The target was an antibiotic biosynthesis monooxygenase from an Anaerolineales bacterium.

Target sequence: MKNKHGGNVSATTIKRIGTMTAQPDKGDELAAFAREIIMPALQMAEGCLSCELLRSQSDPNTIMIIEHWTSEAHHQASVKHIRPEDIQRVMGLLAGAPAGDYYHSLTLFQADHAE

Starting minibinder sequence: SAEAYREALAEFFLLFQREAAEAQRAARGGSPEARREMWQQMVELFNRYVEYIRRLLAADGGDDEEEEEEEQ

All structures and outcomes below were predicted by computation, and none was tested at the bench.

The variant M38L, assessed against the target, showed essentially no change in predicted affinity. Neither methionine nor leucine made a lasting target contact from this position in the binder's second helix, so the exchange of one hydrophobic side chain for another probably mattered little to the interface. The starting design remained the incumbent.

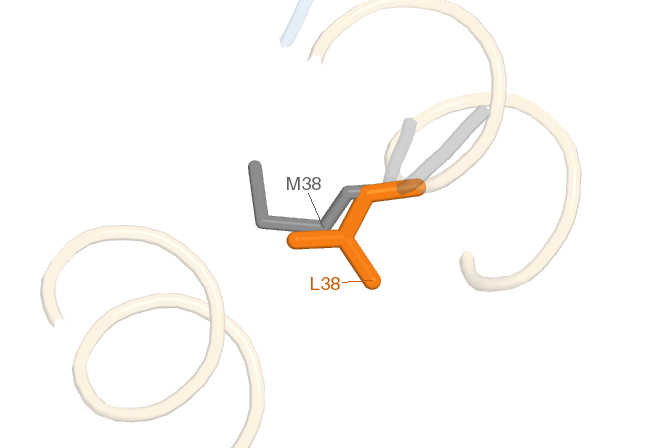
M38L is shown with no target residue near enough to draw; in all close-ups the old side chain is gray, the new one orange and target residues blue. Dashes in these pictures mark polar contacts in a single prediction; the text counts only contacts that most of the models share.

Under A2Y, the computed affinity moved upward. Alanine, near the beginning of the first helix, had made no consistent contact, whereas tyrosine reached far enough to hydrogen-bond to target E85. Nearby, binder Y5 came to rest on target P84, and binder R6 gained a hydrogen bond to the backbone of target K80. The tyrosine appeared to help anchor this end of the helix, and the design became the incumbent.

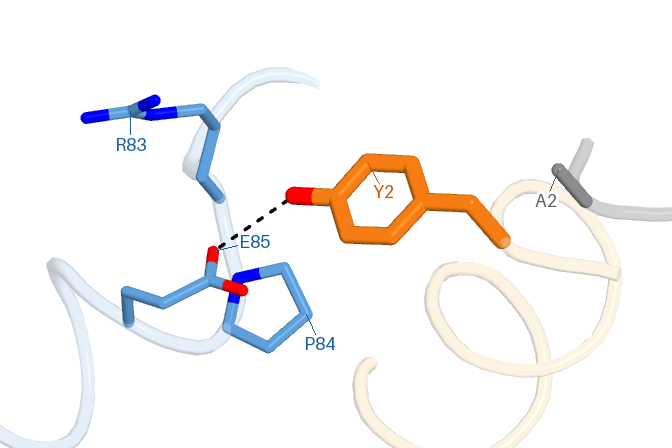
A2Y is shown with target R83, P84 and E85.

With Q17T, predicted binding went up sharply. The glutamine, in the first helix, had only grazed target R16. Threonine instead packed against target M91 and P98, while binder L9 gained a contact with target I87. A short, branched side chain bearing a methyl group probably suited this nonpolar surface better than a long, flexible amide. The new incumbent carried both A2Y and Q17T.

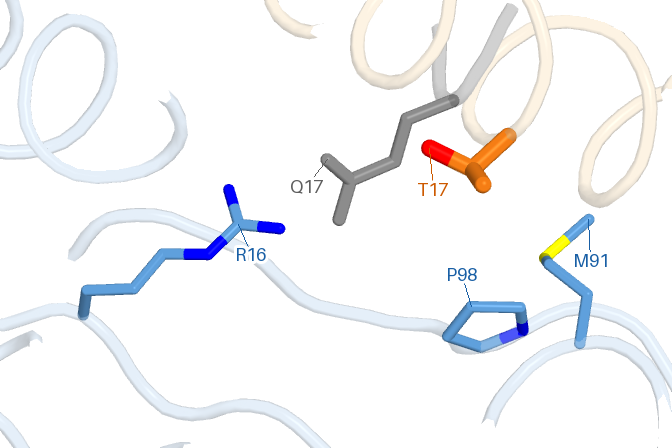
Q17T is shown with target R16, M91 and P98.

The variant F46H suffered a large loss in predicted affinity. Phenylalanine had packed from the second helix against target I87 and M91. A smaller, more polar ring would be expected to suit those hydrophobic side chains poorly, but the complex could not be modelled with confidence, so the histidine's contacts were unknown. The mutation was discarded.

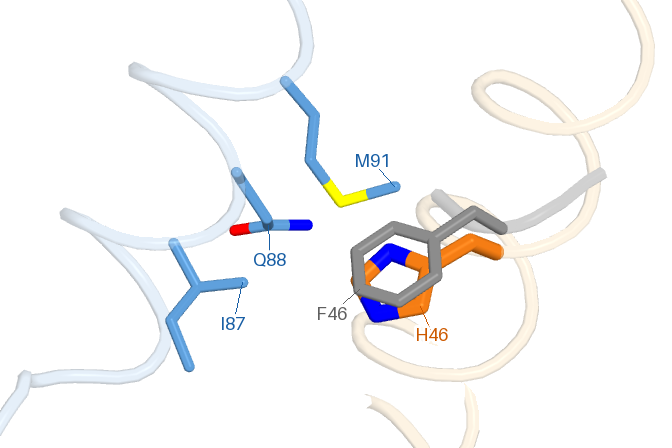
F46H is shown with target I87, Q88 and M91.

Under R6Q, the modelled affinity hardly moved. Arginine, in the first helix, had hydrogen-bonded to the backbone of target K80 and lain against R83; glutamine touched P84 instead. Binder T17 and V43 also lost contact with target M91, as did binder W39 with target P98. The contacts did not explain why these losses cost so little. The incumbent kept its arginine.

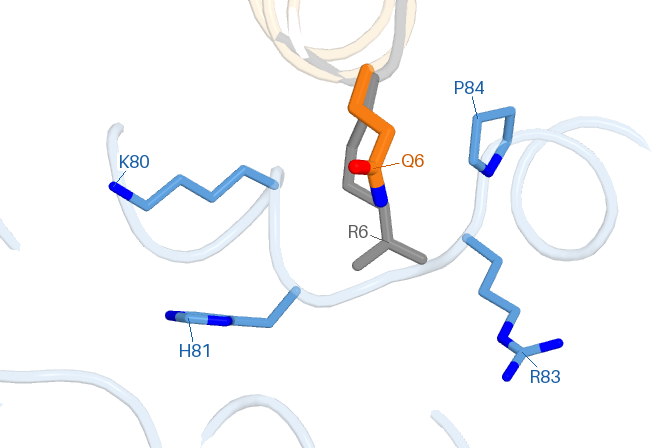
R6Q is shown with target K80, H81, R83 and P84.

With A20Q, predicted binding went down steeply. The alanine, in the first helix, had just brushed target A97, and glutamine found no stable partner. Binder Q24 lost its hydrogen bond to the backbone of A97, and binder L9 and T17 lost target I87 and M91, respectively, although binder F46 gained target Q88. The larger side chain may have disturbed the close approach to the target loop, so alanine stayed.

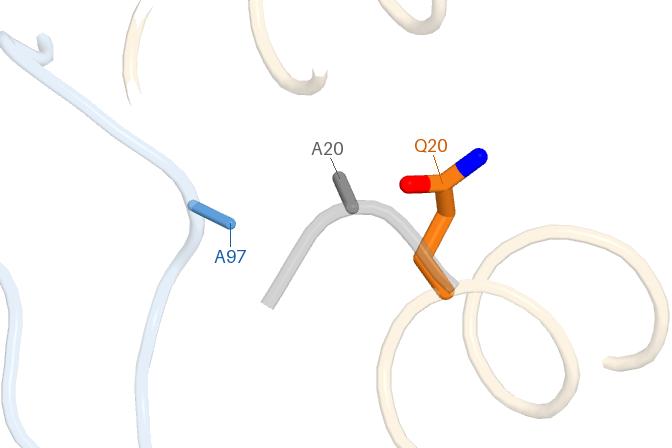
A20Q is shown with target A97.

The variant Y2F showed a large drop in computed affinity. In the incumbent's model, the tyrosine lay against target P84, whereas phenylalanine held no lasting contact. Along the first helix, binder R6, L9 and F13 lost their links to target K80, I87 and V79, respectively. Binder W39 gained a hydrogen bond to the backbone of target M91, and binder F46 gained target Q88. Since only a hydroxyl had been removed, that group seemed important, perhaps through the bond to target E85, although not every model showed that bond. Tyrosine was retained.

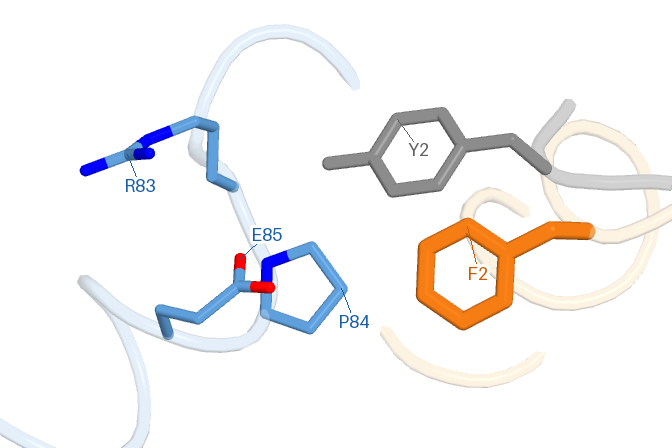
Y2F is shown with target R83, P84 and E85.

Under R6Y, the predicted affinity moved far downward. Tyrosine packed against target R83 and P84 but gave up the hydrogen bond to the K80 backbone. Binder L9 and T17 lost target I87 and M91, while binder F46 gained target Q88 and binder R54 formed a salt bridge with target E85. Glutamine had been tolerated without the K80 bond, so the likelier difficulty was a rigid, bulky ring where a flexible chain fitted. The incumbent stood.

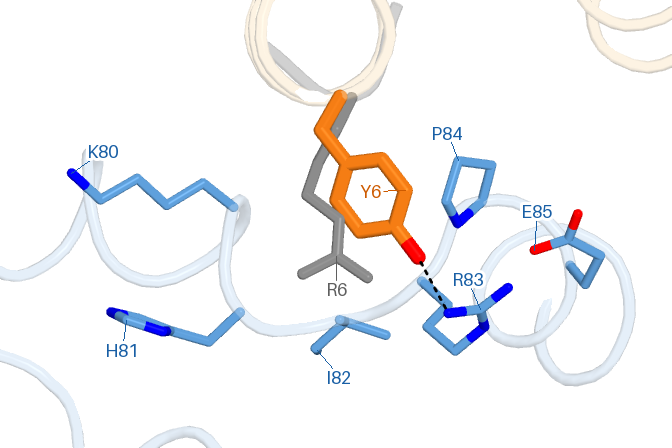
R6Y is shown with target residues K80 through E85.

With F46W, modelled binding fell substantially. Tryptophan kept the contacts with target I87 and M91 and added Q88, but binder L9 and T17 parted from I87 and M91. The larger ring may have propped the first helix away from the target, gaining local contact at the expense of the overall fit. Phenylalanine was kept.

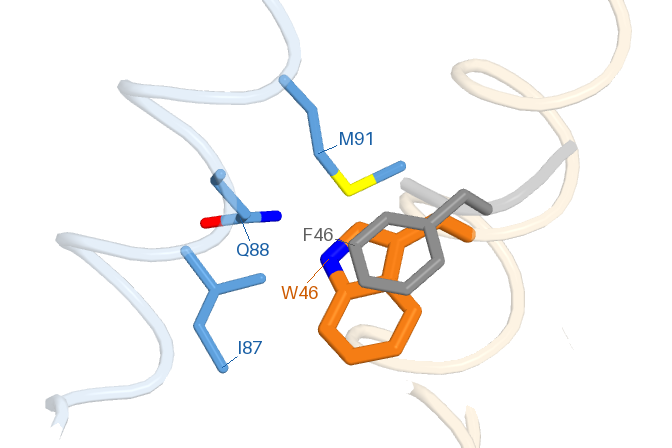
F46W is shown with target I87, Q88 and M91.

The variant F16L showed a loss in predicted affinity. Phenylalanine had reached target M91 from the first helix, but leucine made no steady contact. Binder L9, F13 and T17 also lost target I87, V79 and M91, respectively, despite a new hydrogen bond from binder W39 to the M91 backbone and a contact between binder F46 and target Q88. Aromatic rings pack well against methionine, and leucine probably lacked the necessary reach. The mutation was not carried forward.

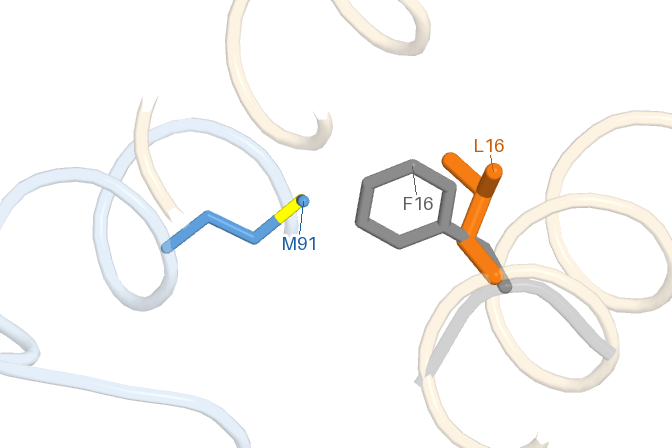
F16L is shown with target M91.

Under W39Y, the computed affinity declined sharply. Tryptophan, in the second helix, had covered target M91 and the loop from L94 to P98, donating a hydrogen bond to the L94 backbone. Tyrosine bonded to the M91 backbone instead and no longer reached P98. Binder Q24 lost its bond to target A97, and binder L9 and T17 again lost target I87 and M91. A single ring apparently could not reproduce the breadth and bonding geometry of the indole, and tryptophan remained.

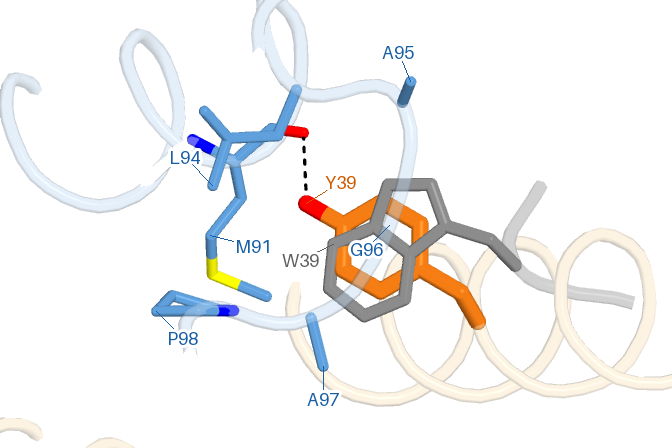
W39Y is shown with target M91 and the loop from L94 to P98.

With Y5R, predicted binding went down markedly. Tyrosine had rested on target P84 from the first helix, a common pairing of an aromatic face with a proline ring. Arginine made no persistent contact, and binder T17 lost target M91. The flexible, charged chain was probably a poor substitute for that flat surface, and the incumbent was unchanged.

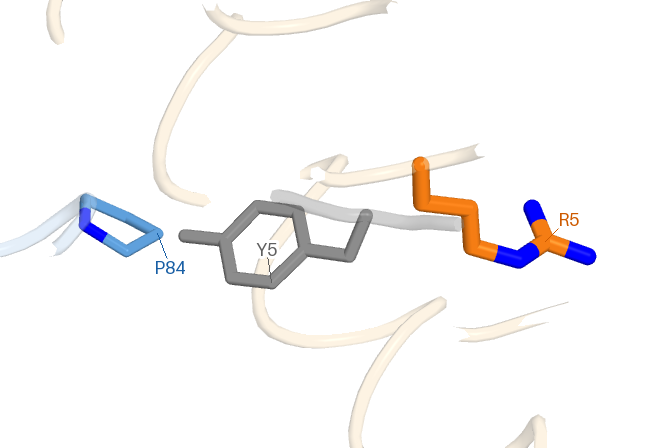
Y5R is shown with target P84.

The variant L9V showed a gain in predicted affinity. Leucine, in the first helix, had touched target P84 and I87, whereas valine touched only P84. The contacts alone did not account for the gain, though a compact side chain may have let the helix sit more comfortably against the proline. Evidently, losing the I87 contact was not necessarily harmful. L9V joined A2Y and Q17T in the incumbent.

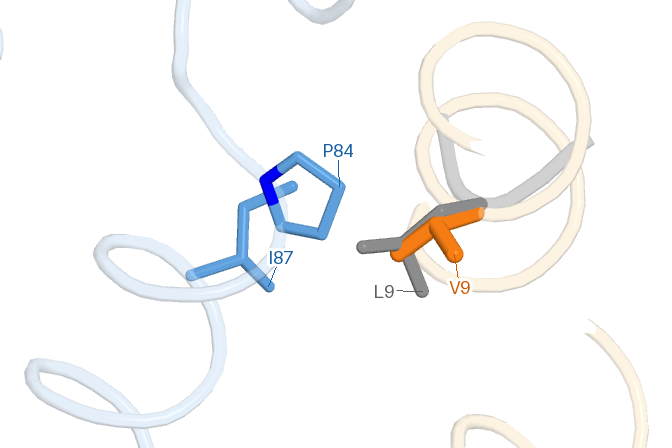
L9V is shown with target P84 and I87.

Under Y5F, the modelled affinity stayed about level. Phenylalanine lay against target P84 just as tyrosine had. Taken with Y5R, this suggested that binder position 5 depended on the aromatic ring and, unlike position 2, had little need of the hydroxyl. The incumbent kept its tyrosine.

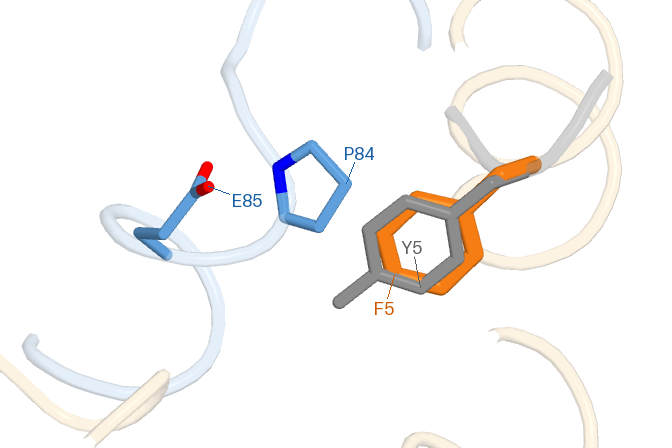
Y5F is shown with target P84 and E85.

With F46V, predicted binding dropped greatly. Valine still touched target M91 but no longer reached I87, and binder F16 and T17 both lost M91. Together with the histidine and tryptophan designs, this suggested that the site required both the size and the nonpolar character of phenylalanine, which was again retained.

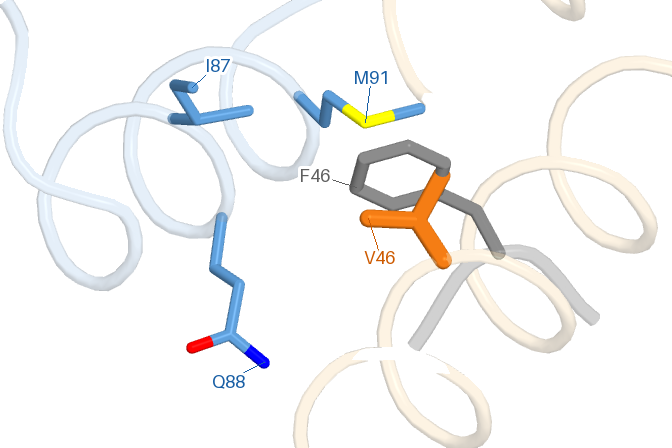
F46V is shown with target I87, Q88 and M91.

The variant Q24M showed no appreciable change in computed affinity. Glutamine, in the first helix, had hydrogen-bonded to the backbone of target A97, which methionine only skimmed. The bond from binder R6 to target K80 also disappeared. Such bonds may contribute little when water can replace them, and the incumbent stood.

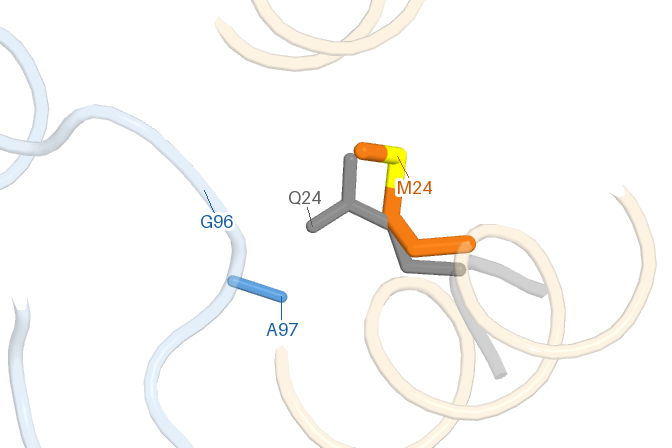
Q24M is shown with target G96 and A97.

The best design overall combined A2Y, L9V and Q17T. It had a confidently modelled interface and was predicted to bind far better than the starting design.

Final sequence: SYEAYREAVAEFFLLFTREAAEAQRAARGGSPEARREMWQQMVELFNRYVEYIRRLLAADGGDDEEEEEEEQ

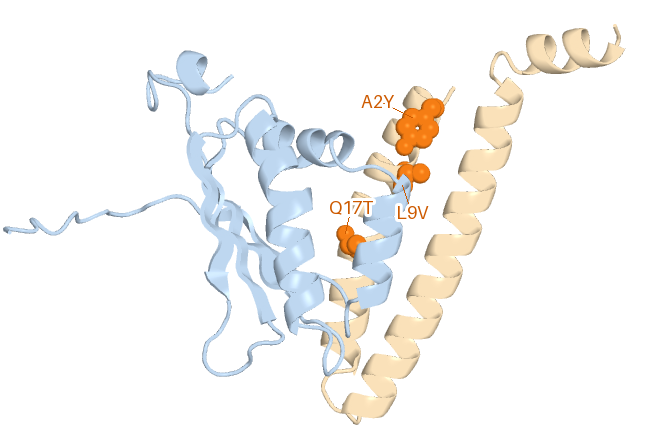
The final complex is shown with the target pale blue, the binder pale orange and the side chains that differ from the start as orange spheres.

The predictions favored a closely fitted, largely hydrophobic surface around target I87, M91 and the L94–P98 loop. On the binder, this meant phenylalanine at 16 and 46, tryptophan at 39, compact threonine at 17 and a small residue at 20. Near target P84 and E85, they favored tyrosine with its hydroxyl at binder position 2, an aromatic ring at 5, a flexible polar chain at 6 and valine over leucine at 9. Binder A10, F13 and L14 covered the region around target V79, binder V43 touched target M91, and binder N47 and V50 met target Q88, but these positions were not varied. Positions 24 and 38 tolerated the substitutions tried.

The changes to avoid, according to the predictions, were shrinking the aromatics at 16 and 39, altering the size or polarity of F46, removing the hydroxyl at 2, and introducing arginine at 5, a bulky ring at 6 or a long side chain at 20. Throughout, how well a side chain fitted seemed to matter more than how many target residues it touched.